# Mutations in an antibody Fv against a DUF2000 domain-containing protein

Target, a DUF2000 domain-containing protein from Bacteria candidate phyla: MQGDGVTTHRFVCVLSKKIENGRALNALGHMAAGLVGLIGKNDDFRFRDYVDADGNAHKNISDNPFIVLSAKNSNKLRTLKEELIEKNIPFTDFINTMVEGTYFEQHQRTNKTKEVDLEYFGICFFAEDYLAKQLTKKFSLFS

Starting Fv, numbered sequentially along each chain: VH: EVQLVESGGGLVQPGGSLRLSCAASGYVSGDEKLHWVRQAPGKGLEWIGGILPPTGKPIFSPKFKGRFTISADTSKNTAYLQMNSLRAEDTAVYYCARDKLYAVMAYWGQGTLVTVSS VL: DIQMTQSPSSLSASVGDRVTITCRASSSVSFFYLHWYQQKPGKAPKLLIYSASRLQSGVPSRFSGSRSGTDFTLTISSLQPEDFATYYCQQTFTKSTFGQGTKVEIK

In silico complex, binder last:
Amino acid sequence: MQGDGVTTHRFVCVLSKKIENGRALNALGHMAAGLVGLIGKNDDFRFRDYVDADGNAHKNISDNPFIVLSAKNSNKLRTLKEELIEKNIPFTDFINTMVEGTYFEQHQRTNKTKEVDLEYFGICFFAEDYLAKQLTKKFSLFS
Amino acid sequence: EVQLVESGGGLVQPGGSLRLSCAASGYVSGDEKLHWVRQAPGKGLEWIGGILPPTGKPIFSPKFKGRFTISADTSKNTAYLQMNSLRAEDTAVYYCARDKLYAVMAYWGQGTLVTVSS
Amino acid sequence: DIQMTQSPSSLSASVGDRVTITCRASSSVSFFYLHWYQQKPGKAPKLLIYSASRLQSGVPSRFSGSRSGTDFTLTISSLQPEDFATYYCQQTFTKSTFGQGTKVEIK
């Protein structure tokens, strides 16, 4: 964690242990891309080019930590979502109706499913370090 | 988009009660709150509280907790502000507003005037 | 609770002037939580800038926002006749707090 005397931040993605790794990685990718799009341009993201010894730029990787954690089940993710809403923290989530079929079919399936019947695969958010740690102290590293 | 209409304002005596309504048209997401904000004549904006309508769980400014309550009726897409034990300093225009994920009040009603006078 | 101290309380300016309004937070506030509103007499507030620096749809590019530490700044690069109004900052971490407002008047 690197700060220049200013508040530092981190990305956090919490993934369900109930899903296989390929699906978890897919969910993480969608949520991370969606979160950056949702928040928009933000100097606190600290996206940087990394320049190699030949002068090639490896583009747009954040200097902030990106922490990947595990949730025991969907209800732990649902509880985290409620806390994020209460604190007005921007986030993206990924749910079971967002997999398989065309994107049109995914939207239709989501539209006809009540929230109580959804299974949460993950949540991704960006927050100041102290707040991110507080929100996620009950989750373990993804493994 | 969302349209918001406040109603229920008027003249009330000190010590009285009044219930304001905020009817929302359009889709309200389960993570978007409805807020009450007031503005006394010639004064600034003052947040009273908000509610997440699907859960019915209000959040209050500490100043207003106790005398004011916030509720919602999801079947009518309406939030309410119940005001009790009103005082002259509660005279204000009362706005409702709808947030996005950051409690950014992107949509506002026209406001309804409450006058507390004997 | 986080308090927002807005300065100045009022200012007089001419069309074409650069105007700067500052909000200071009583404790550290992430850029996510700071927003700016414009209000004209008899009207509801109108969102100008959210998340410290993002312009709301339809807001002219002469408006901008920035952060330095606990200070947040709204800038109007070249004041127009329609910009004479009262401006409020707002923080939204858990509970909302507005600054007391800055009235921008014609000189």

All structures and effects on binding were computed, not measured.

## Light R54D

Light R54D lowered predicted affinity. The CDR-L2 arginine had only grazed target I39, G40 and K41, and aspartate kept just a faint contact with I39. Despite its opposite charge, it formed no salt bridge with target K41. The starting design remained the reference.

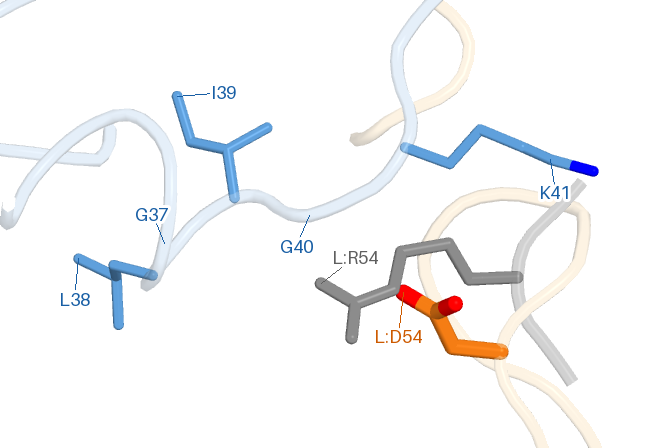
Light R54D near target I39, G40 and K41, with the old side chain gray, the new one orange and target residues blue. Here and below, any dashes link polar atoms that lie close in one sampled model; a bond that most other predictions lack is treated as absent in the text.

## Light T92Q

The modelled interaction got weaker with light T92Q. This CDR-L3 position lost its backbone hydrogen bond to target N88. Heavy K33 and Y102 also lost packing against target I85 and P90, respectively, although new contacts formed with target E86 and K87. The longer glutamine may have shifted the neighbouring loops.

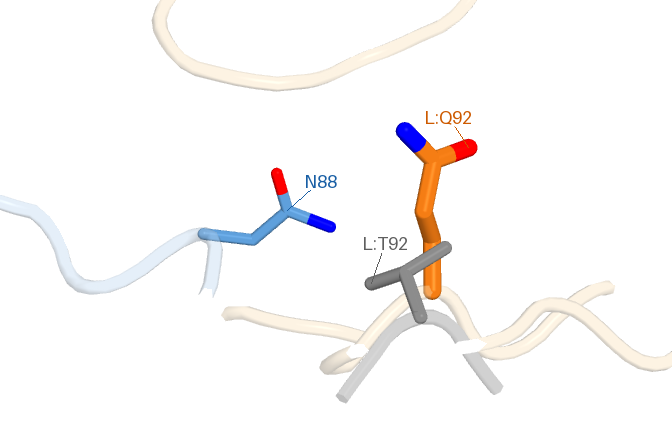
Light T92Q beside target N88.

## Heavy K33Y

Heavy K33Y made predicted affinity much lower, and the variant could not be placed reliably on the target. The CDR-H1 lysine had lain against target I85 and hydrogen-bonded to its backbone and to target N88. A rigid aromatic ring probably could not reproduce this combination of flexible reach and a charged donor.

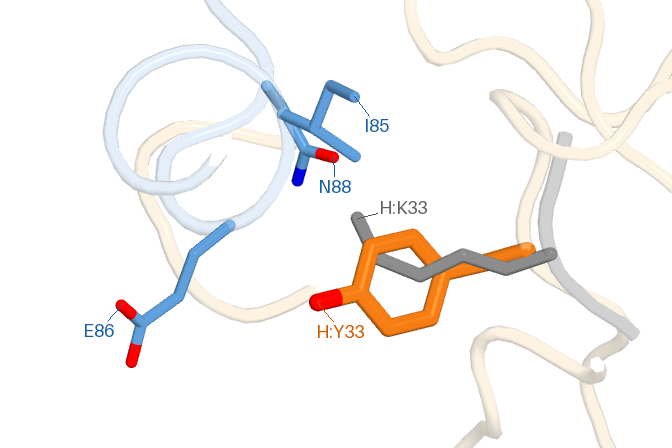
Heavy K33Y with target I85, E86 and N88.

## Heavy Y102F + light Y33D

Together, heavy Y102F + light Y33D weakened the modelled interaction. Without its hydroxyl, heavy 102 in CDR-H3 lost a hydrogen bond to the target L38 backbone, though its ring rested against target I39 and P90. Light 33 in CDR-L1, previously brushing target K87 through I89, kept only a marginal contact with N88. Either mutation could have been responsible.

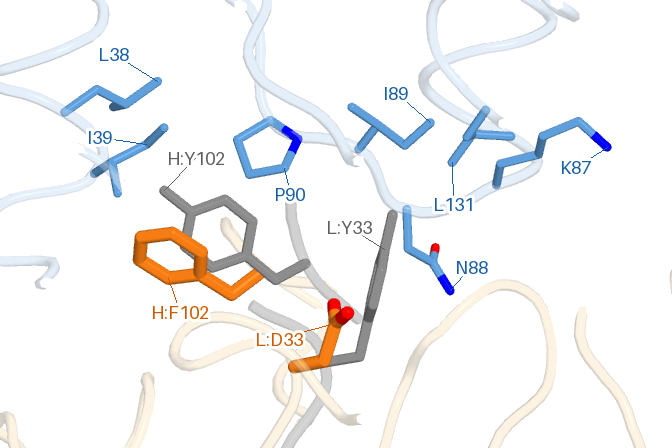
Heavy Y102F + light Y33D with target L38, I39, N88 and P90.

## Light R54N

With light R54N, predicted affinity was higher. Where arginine had made glancing contacts, asparagine settled against target G40 and K41 and hydrogen-bonded to the K41 backbone. Light F31 also gained a backbone hydrogen bond to target D44. Asparagine can donate a hydrogen bond where aspartate cannot, which may explain their opposite outcomes. This variant became the reference.

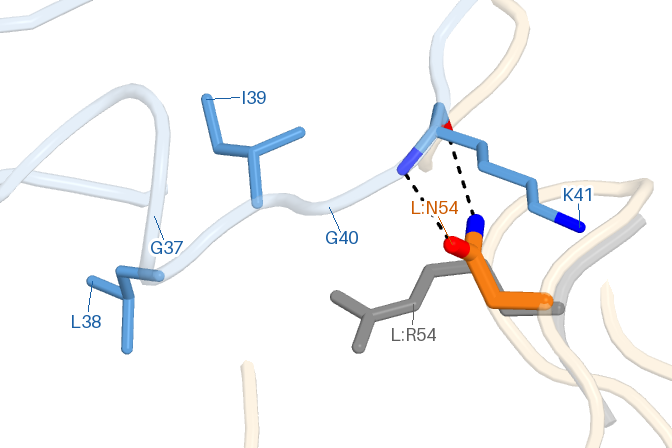
Light R54N near target I39, G40 and K41.

## Light F31R

Light F31R left predicted affinity essentially unchanged and was not retained. The CDR-L1 phenylalanine had covered target K41 through D43 and bonded to D44 through its backbone. Arginine instead formed a salt bridge with D44, and the binder shifted. Heavy L101 reached target I39 and P90 while heavy Y102 lost packing against target N88, so gains and losses apparently balanced.

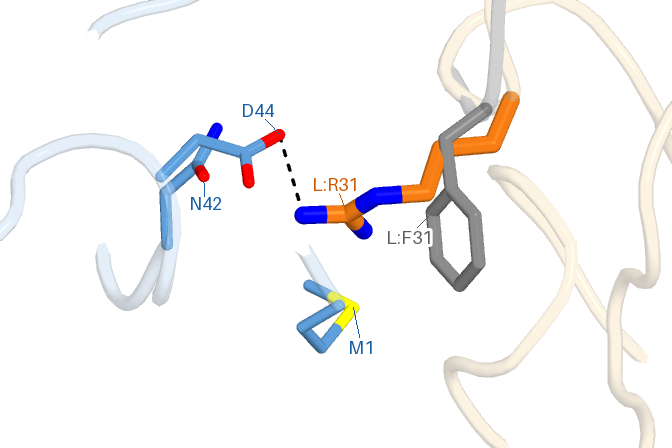
Light F31R near target N42 and D44, with the old binder laid onto the new pose.

## Heavy P54L + light F32Y

The modelled interaction grew stronger with heavy P54L + light F32Y, and both entered the reference. Heavy 54 in CDR-H2 made no persistent target contact as either residue. In CDR-L1, light Y32 kept the phenylalanine's contact with target P90, added packing against I39 and F126, and hydrogen-bonded to the F126 backbone. Light Y33 engaged target K87 and N88, and heavy K57 formed a salt bridge with target E86. The contacts pointed to the added hydroxyl, but neither mutation was tested alone.

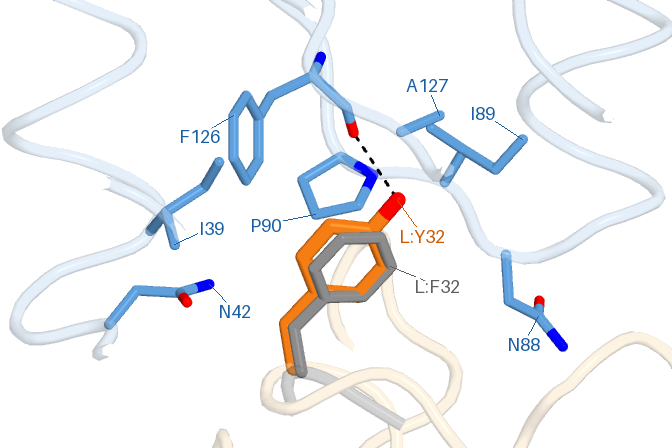
Light F32Y with target I39, P90 and F126.

## Heavy A103G

Heavy A103G raised predicted affinity and was carried forward. The CDR-H3 alanine had pressed against target N88, whereas glycine formed a backbone hydrogen bond to it. Removing the methyl group probably let the main chain approach or turn toward N88. Light N54 lost its packing against target G40.

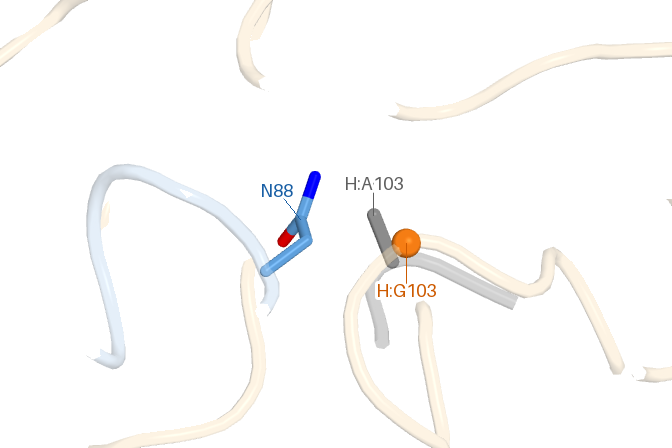
Heavy A103G beside target N88.

## Heavy G103L

Predicted affinity fell sharply with heavy G103L. Leucine touched target N88 and P90, but the backbone hydrogen bond disappeared. Heavy K33 lost packing against target I85, as did heavy Y102 against target P90. The added bulk seemed to displace these central contacts, and a new salt bridge between heavy D31 and target K81 did not compensate.

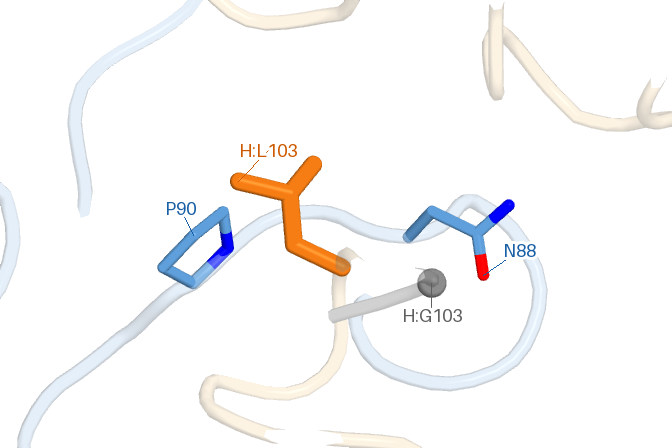
Heavy G103L with target N88 and P90.

## Heavy V104I

Heavy V104I made no appreciable difference to the modelled interaction. Neither side chain at this CDR-H3 position held a lasting target contact, so the extra carbon probably had little to act on. The reference kept valine.

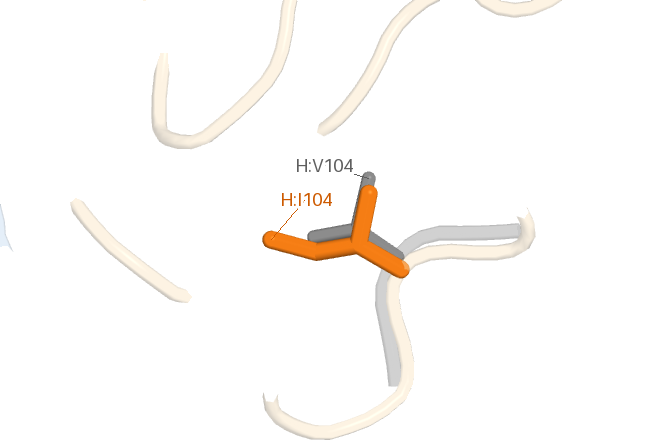
Heavy V104I, with no target residue close enough to draw.

## Heavy G103N + light S53E

The combination heavy G103N + light S53E greatly weakened the modelled interaction. Heavy N103 leaned against target N88 without glycine's backbone bond. In CDR-L2, light S53 had skimmed target K41, while glutamate brought a negative charge near target D43. Light F31 also lost its backbone bond to target D44. Crowding and repulsion were both plausible, and their effects could not be separated.

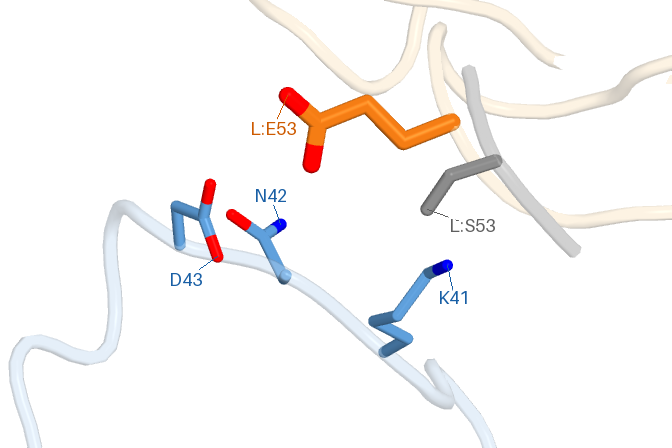
Light S53E near target K41, N42 and D43.

## Heavy L34V

Predicted affinity stayed about level with heavy L34V, which was not kept. Although it adjoins heavy K33 in CDR-H1, this position had no consistent target contact with either side chain.

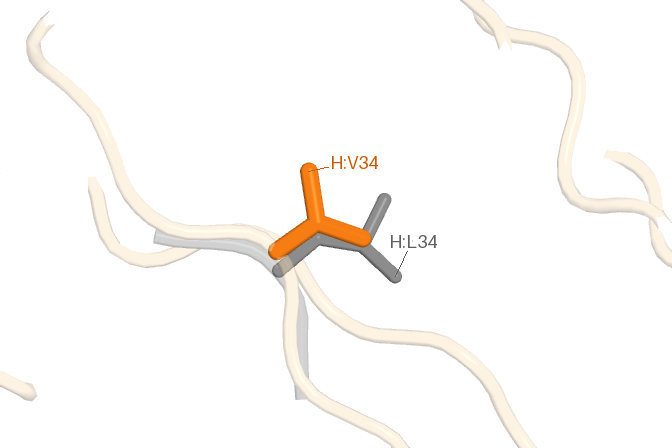
Heavy L34V, with no target residue near enough to show.

## Heavy K100R + light T92V

Heavy K100R + light T92V gave a modelled interaction similar to that of the reference, and neither was adopted. Heavy 100 in CDR-H3 formed no regular target contact before or after. Light V92 preserved the backbone hydrogen bond to target N88. Since valine resembles threonine in shape and glutamine had lost this bond, compactness probably mattered more than the hydroxyl.

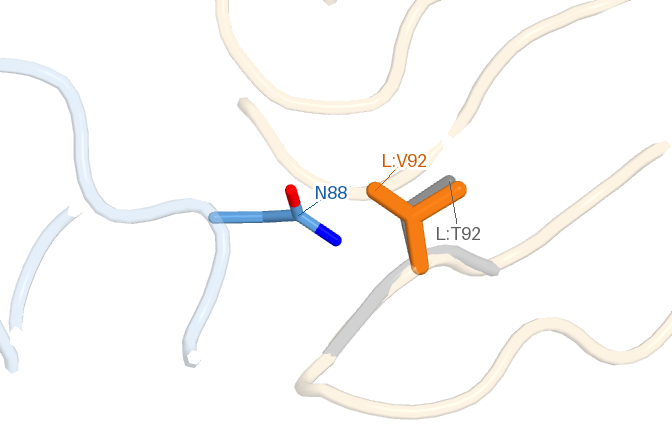
Light T92V beside target N88.

## Heavy K57S + light S53D

For heavy K57S + light S53D, predicted affinity was far lower. Heavy K57 in CDR-H2 no longer had a stable target contact in the reference, and serine made none. Light D53 lay more closely against target K41 than serine had, but light S30, Y32 and Y33 lost contacts with target E128, I39 and K87, respectively. An acid at light 53 may have unsettled CDR-L1, although these changes did not clearly explain so large a drop or identify the mutation responsible.

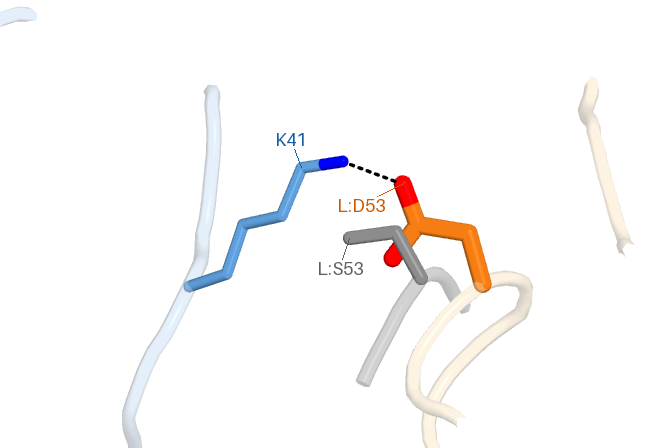
Light S53D beside target K41.

## Heavy G103D + light T92A

The modelled interaction became much weaker with heavy G103D + light T92A, and no dependable binding orientation emerged. Both original residues had hydrogen-bonded to target N88 through their backbones. Aspartate added bulk and charge where leucine had already fared poorly, making it a likely cause, but the alanine may also have contributed.

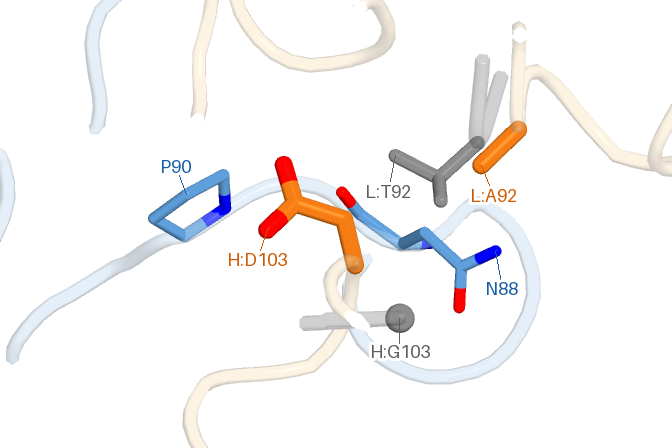
Heavy G103D + light T92A with target N88 and P90.

## Heavy D31W + light T94N

Heavy D31W + light T94N had little effect on predicted affinity and were not kept. In CDR-H1, aspartate had scarcely reached target I85, while tryptophan spread across target K81, I85 and E115. Light 94 in CDR-L3 remained loosely beside target E86 through N88. The larger contact surface brought no evident benefit in this pair.

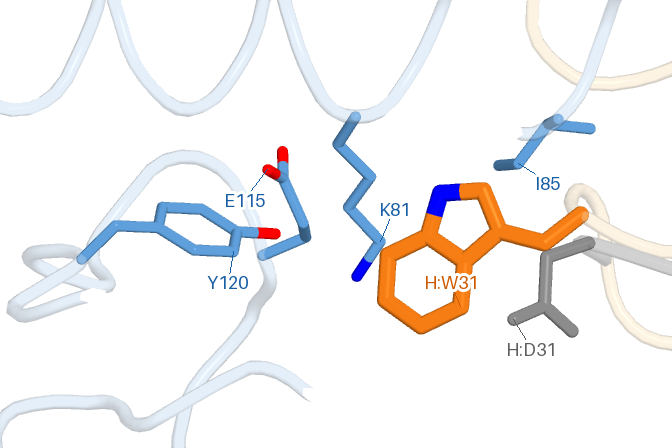
Heavy D31W with target K81, I85 and E115.

## Final design

The best design was the reference established by heavy A103G, carrying heavy P54L + A103G and light F32Y + R54N. Its predicted affinity was far higher than at the start, and its interface was modelled with confidence.

Final Fv: VH: EVQLVESGGGLVQPGGSLRLSCAASGYVSGDEKLHWVRQAPGKGLEWIGGILPLTGKPIFSPKFKGRFTISADTSKNTAYLQMNSLRAEDTAVYYCARDKLYGVMAYWGQGTLVTVSS VL: DIQMTQSPSSLSASVGDRVTITCRASSSVSFYYLHWYQQKPGKAPKLLIYSASNLQSGVPSRFSGSRSGTDFTLTISSLQPEDFATYYCQQTFTKSTFGQGTKVEIK

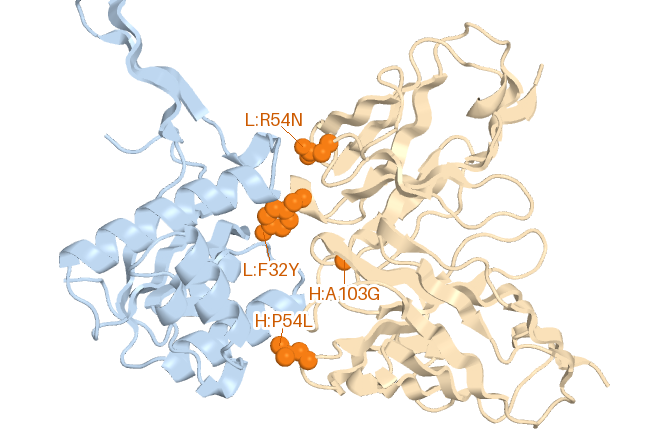
The final complex, with the target pale blue, the binder pale orange and side chains that differ from the start as orange spheres.

## What the target wants from a binder

The predictions favored close polar contact around target N88. This came from lysine at heavy 33, which also joined heavy L52 against target I85, and from the backbones of heavy 103 and light 92. Glycine suited heavy 103 best, while light 92 accepted compact threonine or valine. Tyrosines at heavy 102 and light 32 and 33 covered the target surface around N88, P90 and F126, with the light-chain pair also bonding to the target backbone.

Along target K41 through D44, the predictions favored a neutral amide at light 54. Phenylalanine and arginine served about equally at light 31, and framework light R67 supplied a salt bridge to target D44. Light S30 bonded to target H9 and D44, and light F93 covered target L131.

The predictions argued against side chains at heavy 103, tyrosine at heavy 33, glutamine at light 92 and aspartate at light 54. Acids at light 53 were also suspect, though tested only in pairs. Conservative mutations away from the interface and a larger side chain at heavy 31 offered no predicted gain.